# Nanobody interface with a Roadblock/LAMTOR2 protein

The target is a Roadblock/LAMTOR2 domain-containing protein from Thermaceae.

Target sequence: MAYLTGLSALGVDQAVFTGMDGLVIEALGQGPPSAEALAAELAALARRMDPLAQALGGKVLRFTLATEDREVLAVRVGEFLLGAVVHRGLNRKAVGQELSRIALRLEEAWREG

Starting nanobody, numbered sequentially: EVQLVESGGGLVQPGGSLTLSCAASGFTFSTYMMAWYRQAPGKKRELVAGVYRESIRMYMDSVKGRFTISRDNAKNSVYLQMNSLRAEDTAVYYCAAINLRSGNPRYWGQGTLVTVSS

Computed backbone of the complex, before any changes:
Amino acid sequence: MAYLTGLSALGVDQAVFTGMDGLVIEALGQGPPSAEALAAELAALARRMDPLAQALGGKVLRFTLATEDREVLAVRVGEFLLGAVVHRGLNRKAVGQELSRIALRLEEAWREG
Amino acid sequence: EVQLVESGGGLVQPGGSLTLSCAASGFTFSTYMMAWYRQAPGKKRELVAGVYRESIRMYMDSVKGRFTISRDNAKNSVYLQMNSLRAEDTAVYYCAAINLRSGNPRYWGQGTLVTVSS
């Protein structure tokens, strides 16, 4: 069973689970961009925001980027990232909730056994 | 049959060093995140360090700079080098294997005791 499976029913264009090294662990859907490019760019963006996050007292926990047609929602979990790409107009609240649920599953996997 | 067998625990003085080892079998080692957890008396088990694909490493804050996790996929082994040990590091240390791709099945070793005491 994959971590990203629940996002498929919500109509996302793509999703990735990646390390902060930018390398794909799991991917769902088809591009553009490729899953590899999406993972790499999200990791780079998260790292680019680190100085601001540090000034705010932490690390980036989540961010979104929207264009005229699409939006990516990203959530950080330790040294990993989850990202989902949706068309504007899709139920992004439901997608955000599913990403949060996946993040909690990952945190439980690592924090306490 | 999956097995994780820890070794290297023992009694050590504060400021000392110890290397824990974990030998794994029964699964595809290189595709798992390998981790060390510890449990001190009366406390919850907590993540100490983890390593995935030899390039992604995680450490709890209190051990950063003192502990180093590493893995050797050819030997199906993961190691925890513990330096500058403190009394608060006293715990049973557990090796764990976590399958990140398939919704988090986790395997545990039986643990090895580390005691840091004068």
């Amino acid at each position: 069973m994959a971590y990203l499976t629940g996002l498929s029913a919500l109509g996302v264009d793509q999703a990735v689970f990646t390390g902060m090294d930018g390398l794909v662990i799991e991917a769902l859907g088809q591009g553009p961009p490729s899953a590899e490019a999406l993972a790499a760019e999200l990791a780079a963006l998260a790292r680019r925001m680190d100085p601001l996050a540090q000034a705010l007292g932490g690390k980036v926990l989540r961010f979104t980027l929207a264009t005229e047609d699409r939006e990516v929602l990203a959530v950080r979990v330790g040294e990993f990232l989850l990202g989902a790409v949706v068309h504007r107009g899709l139920n992004r609240k439901a997608v955000g909730q599913e990403l949060s649920r996946i993040a909690l599953r990952l945190e439980e996997a690592w924090r306490e056994g | 049959e999956v097995q994780l067998v820890e070794s290297g625990g023992g009694l050590v003085q504060p400021g000392g060093s110890l290397t824990l080892s974990c030998a794994a079998s029964g699964f595809t080692f290189s595709t798992y995140m390998m981790a060390w957890y510890r449990q001190a008396p009366g406390k919850k088990r907590e993540l100490v360090a983890g390593v995935y694909r030899e390039s992604i490493r995680m450490y709890m804050d209190s051990v950063k700079g003192r502990f180093t996790i590493s893995r050797d996929n050819a030997k199906n082994s993961v190691y925890l080098q513990m330096n500058s040990l403190r009394a608060e590091d006293t715990a049973v240390y557990y090796c764990a294997a976590i399958n990140l791709r398939s919704g988090n099945p986790r395997y545990w070793g039986q643990g090895t005791l580390v005691t840091v005491s004068s």

All structures and mutation effects here are inferred from computational predictions, not measured.

## CDR3 and the edge of CDR2

The predicted change in binding for R57K/G103P/P105S is a large increase. In CDR3, Gly103 makes a backbone hydrogen bond with target Met1, whereas Pro103 rests against target Tyr3 and Ala109. Proline may add nonpolar contact and stiffen the loop, though its share of the gain is not isolated. Binder position 57 still only grazes target Glu79, and 105 has no lasting contact. This variant becomes the parent.

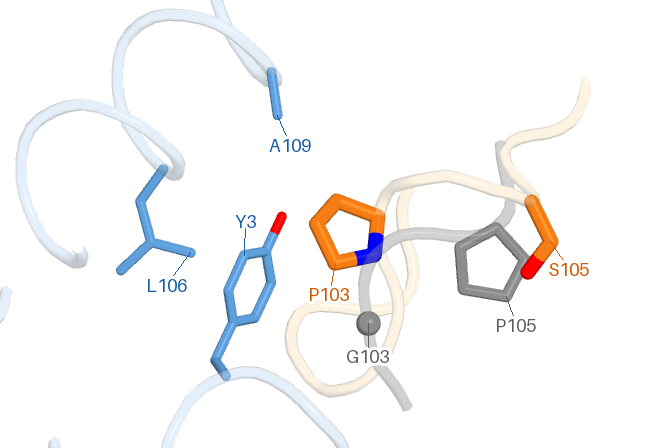
G103P and P105S near target Tyr3, Leu106 and Ala109, with the old binder overlaid on the new pose (old side chains gray, new orange, target blue). Dashes in these pictures mark polar contacts in a single prediction; a bond that most other predictions lack is treated as absent in the text.

The modelled interaction suffers greatly with K57A/P103V/S105P/R106K. Binder Val103 loses the proline's packing, and Lys106 lacks the arginine's hydrogen bonds to the backbone of target Ala109 and Glu112. The whole pose shifts, so these losses cannot be assigned to individual mutations. The parent stays.

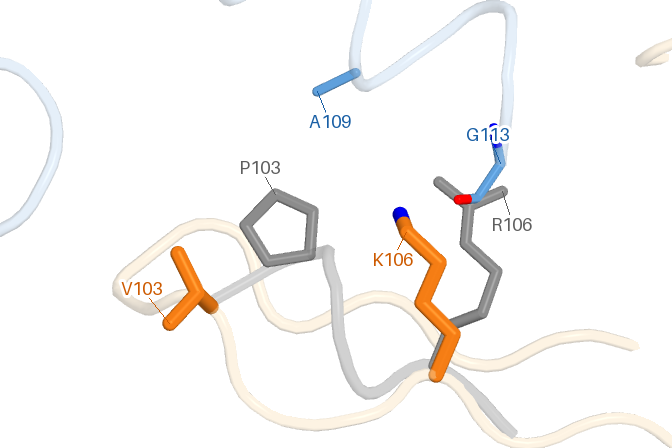
P103V and R106K near target Ala109 and Gly113, with the old binder overlaid on the new pose.

Modelling suggests that the binder gains affinity with S55T/N99D/S102V/N104G. In CDR2, Ser55 only brushes target Asp21, while Thr55 hydrogen-bonds to it, perhaps because branching holds the hydroxyl in place. The CDR3 mutations may also contribute, although Val102 and Gly104 merely skim target Tyr3 and Asp99 makes no stable contact. All four are carried forward.

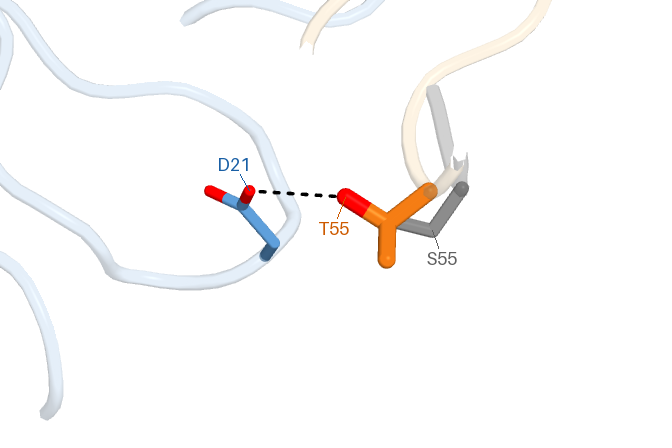
S55T beside target Asp21.

## Binder Leu100 and the target's aromatic patch

K57N/L100N/R106W is predicted to fall far short of the parent. CDR3's Leu100 lies against target Phe17, Phe80 and Trp110. Asn100 gains a hydrogen bond to that tryptophan but loses Phe80, and an amide probably suits this greasy patch poorly. Binder Trp106 also replaces hydrogen bonds to the target backbone with packing, another possible cost.

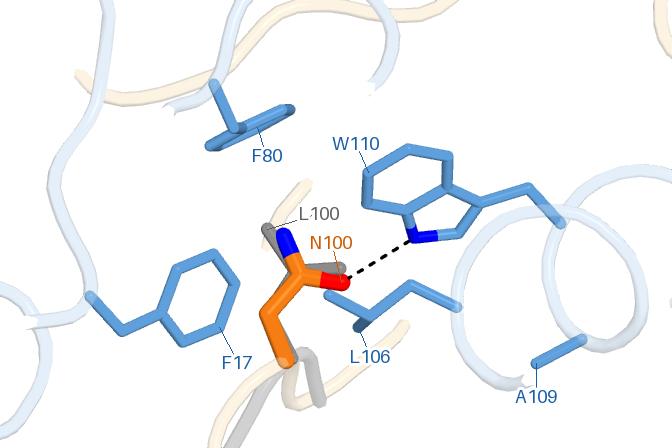
L100N among target Phe17, Phe80 and Trp110.

The M33H/Y52F/L100Y/V102W variant shows sharply reduced predicted binding. Three of these binder positions provide packing in the parent: Met33 against target Trp110, Tyr52 against target Ile25 and Phe80, and Leu100 in the aromatic patch. The variant cannot be placed reliably, so its new contacts are unknown.

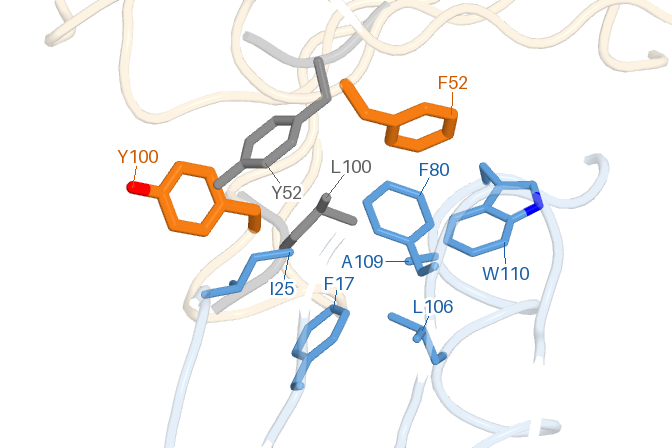
L100Y and Y52F overlaid on the parent's pose, near target Phe17, Ile25, Phe80 and Trp110.

L100F alone greatly weakens the computed interaction. Binder Phe100 keeps the leucine's aromatic partners and adds target Ile25, while binder Arg101 loses its packing against target Glu26. These contacts do not readily explain so large a drop. The patch may fit leucine's shape better than a larger, flat ring.

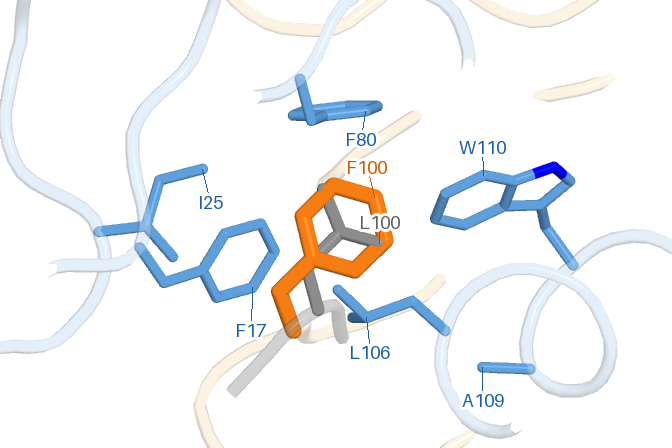
L100F among target Phe17, Ile25, Phe80 and Trp110.

## CDR2 and the surface around target Asp21 and Phe80

For Y52M/R53I/T55R/I98F, the predicted change in binding is a large decrease. In the parent, Arg53 forms a salt bridge with target Asp21, Thr55 hydrogen-bonds to the same carboxylate, and Ile98 lies against target Ala109 and Trp110. Replacing both partners of the aspartate is plausibly costly, but no dependable pose emerges to separate that from the other mutations.

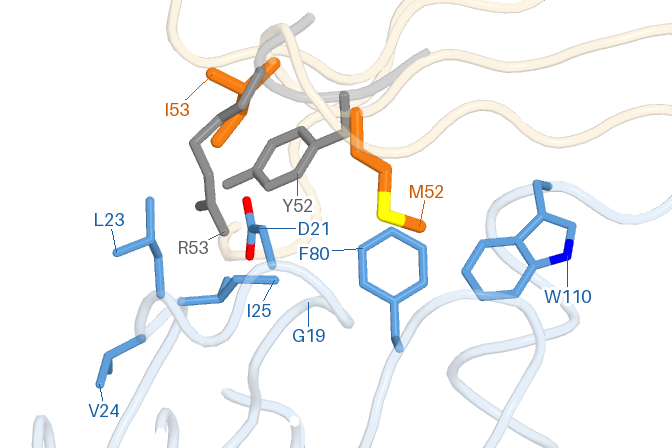
R53I and Y52M overlaid on the parent's pose, near target Asp21, Leu23, Ile25 and Phe80.

The predicted interaction suffers badly in the Y52M/K57R/R101Y variant. It gives up the ring of binder Tyr52, which covers target Ile25 and Phe80, and replaces binder Arg101, which leans on target Glu26. Either could matter, but the variant's placement is too uncertain to show what the new side chains do.

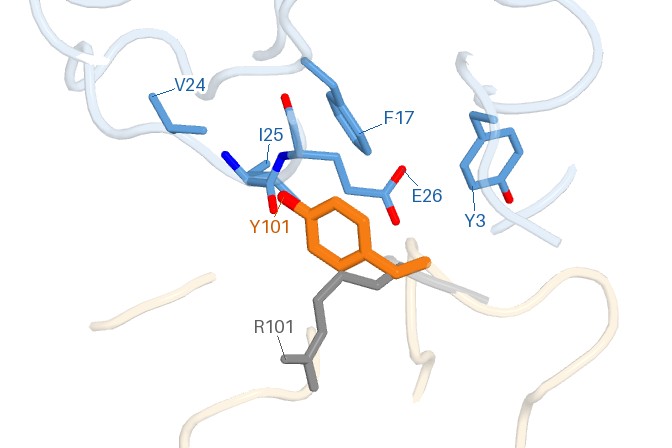
R101Y overlaid on the parent's pose, near target Tyr3, Ile25 and Glu26.

Modelling suggests that the binder loses affinity with Y52F/I56E/P103I/G104S. Binder Ile56 contacts target Gly19, Asp21, Glu79 and Phe80. Glu56 keeps much of that packing and adds hydrogen bonds to the target backbone, but it brings a negative charge close to Asp21, and binder Thr55 loses its bond there. Repulsion is a plausible contributor. Binder Phe52 preserves the tyrosine's packing, while Ile103 trades target Met1 and Ala2 for Leu106.

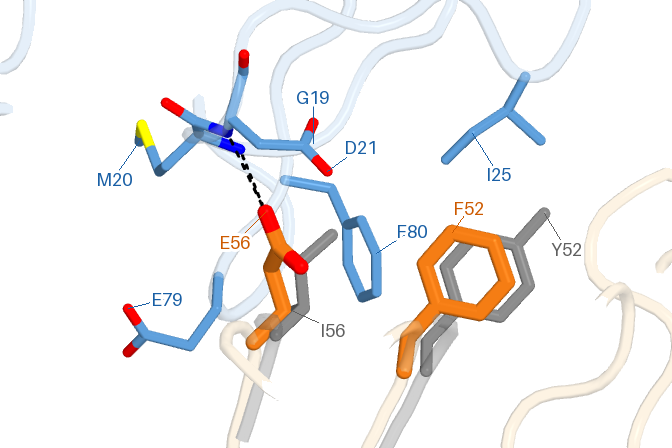
I56E and Y52F near target Met20, Asp21, Ile25 and Phe80.

Y52Q/T55F/I56W is expected to perform far below the parent. It removes the binder ring that meets target Ile25 and Phe80, removes the hydroxyl that bonds to target Asp21, and enlarges binder position 56. Lost contacts and crowding are both possible, with no trustworthy pose to distinguish them.

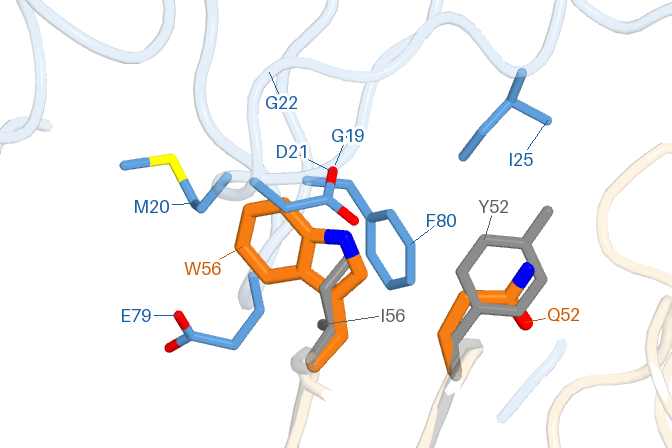
I56W and Y52Q overlaid on the parent's pose, near target Asp21, Ile25 and Phe80.

The M58W variant shows much weaker predicted binding. CDR2's Met58 touches target Phe80 and Trp110, whereas Trp58 touches target Glu79 and Phe80. Flexible methionine seems able to reach the target's tryptophan in a way that a bulky, rigid ring does not.

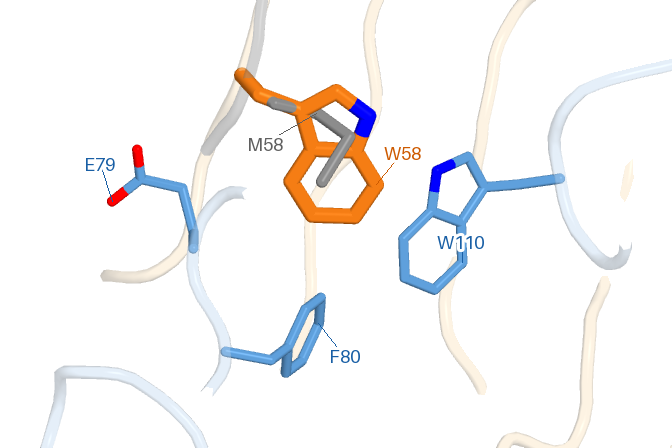
M58W beside target Glu79, Phe80 and Trp110.

The thing to know about R53I/T55I/I56L/V102L is that it greatly weakens the modelled interaction. Isoleucines at binder positions 53 and 55 cannot supply the parent's salt bridge and side-chain hydrogen bond to target Asp21. That carboxylate probably needs polar partners, although the variant has no reliable pose and the leucines may contribute too.

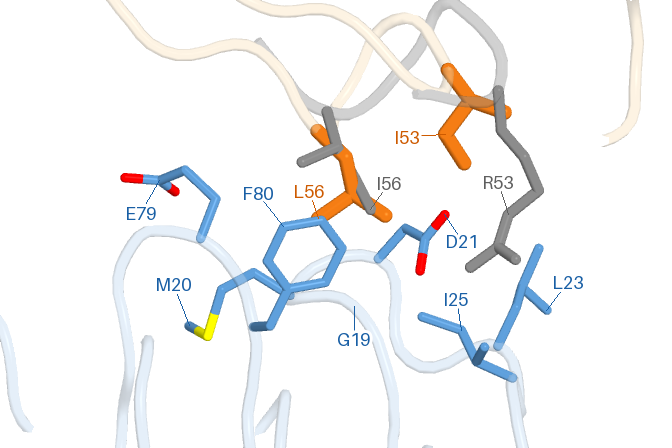
I56L and R53I overlaid on the parent's pose, near target Asp21, Leu23 and Phe80.

The computed change in binding for R53W is a large decrease. Binder Arg53 pairs with target Asp21, hydrogen-bonds to the backbone of target Leu23 and lies along that leucine. Trp53 only grazes both residues. This single mutation suggests that aromatic bulk cannot replace arginine's charge and hydrogen bonding here.

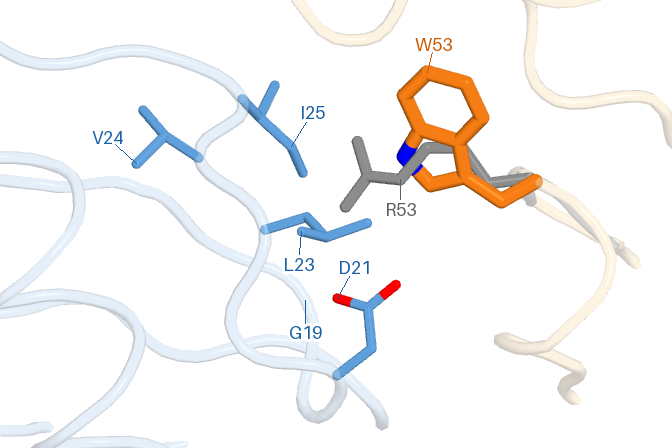
R53W beside target Asp21 and Leu23.

## Binder positions 56 and 106

The modelled interaction suffers heavily with I56F/L100V/G104Y/R106H. Binder Phe56 and Val100 both lose target Phe80, and His106 lacks the arginine's hydrogen bonds to the target backbone. Binder Arg53 and Thr55 lose hydrogen bonds as well. New contacts, including a salt bridge from binder Arg101 to target Glu26, apparently do not compensate.

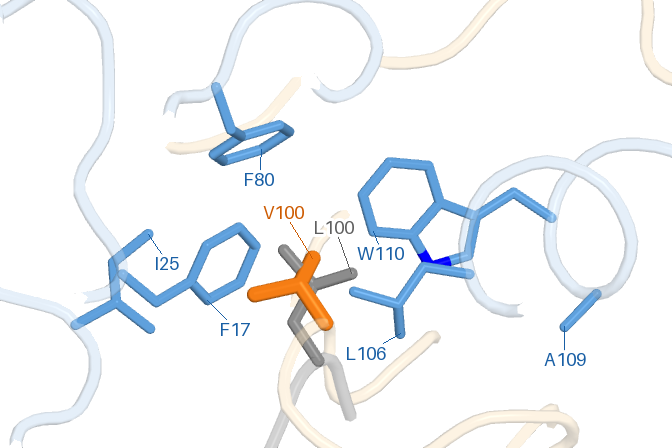
L100V among target Phe17, Ile25, Phe80 and Trp110.

Modelling suggests that the binder loses much of its affinity with I56N. Asn56 hydrogen-bonds to the backbone of target Glu79 but gives up the isoleucine's packing, and binder Thr55 no longer bonds to target Asp21. Isoleucine may both fill this space and help position its neighbour. The parent is again retained.

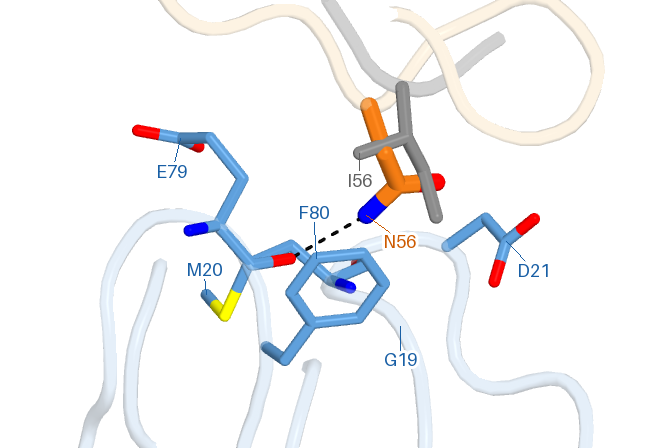
I56N near target Gly19, Asp21, Glu79 and Phe80.

R106K is predicted to outperform the parent. CDR3's Arg106 hydrogen-bonds to the backbone of target Ala109 and Arg111, while Lys106 bonds to that of Ala109 and Glu112. A positive charge suits the exposed carbonyls at a helix end, and lysine may fit them better in this pose. Its earlier appearance in K57A/P103V/S105P/R106K suggests that the accompanying mutations or the different parent masked the benefit. R106K is kept.

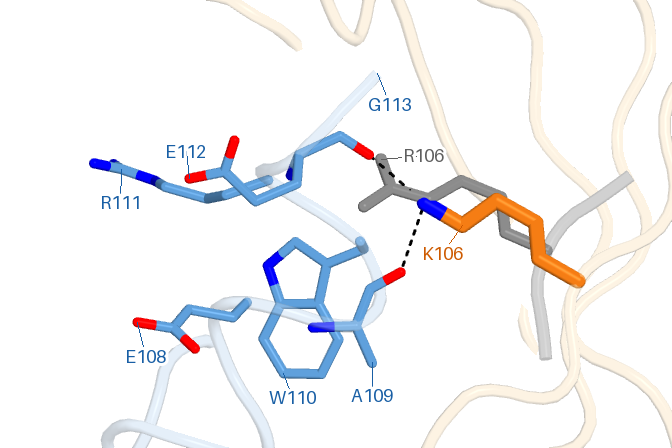
R106K beside target Ala109, Arg111 and Glu112.

## The whole interface

The best design carries S55T/R57K/N99D/S102V/G103P/N104G/P105S/R106K. It is predicted to bind far better than the starting nanobody, and its interface is modelled with confidence.

Final sequence: EVQLVESGGGLVQPGGSLTLSCAASGFTFSTYMMAWYRQAPGKKRELVAGVYRETIKMYMDSVKGRFTISRDNAKNSVYLQMNSLRAEDTAVYYCAAIDLRVPGSKYWGQGTLVTVSS

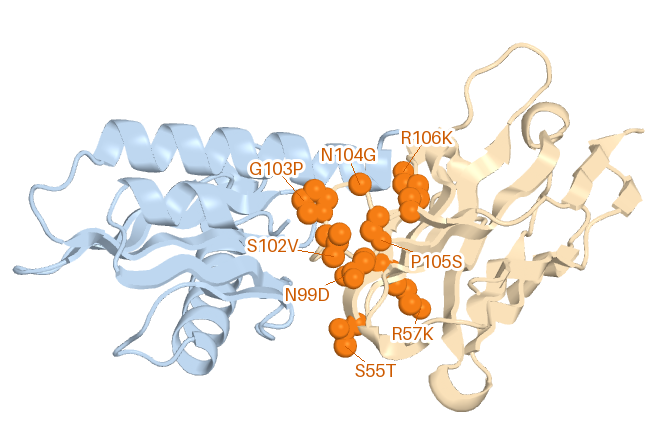
The final complex, with the target pale blue, the binder pale orange and side chains that differ from the start as orange spheres.

The predictions favor medium-sized nonpolar side chains on and around the target's Phe17, Phe80 and Trp110. Single mutations support binder Ile56, Met58 and Leu100. Binder Met33, Tyr52 and Ile98 also pack there, but are never changed alone.

At target Asp21, they favor the positive charge of binder Arg53 and, less certainly, the hydroxyl of Thr55. At the helix end around target Ala109, they favor binder Lys106 over arginine in the final background. Binder Pro103 covers the target's N-terminus, with support only from combined mutations.

The predictions argue against large aromatic replacements at binder positions 53, 58 and 100, a polar residue at 56 and probably at 100, and probably a negative charge beside target Asp21. A new hydrogen bond at the expense of nonpolar packing appears to be a poor trade at positions 56 and 100.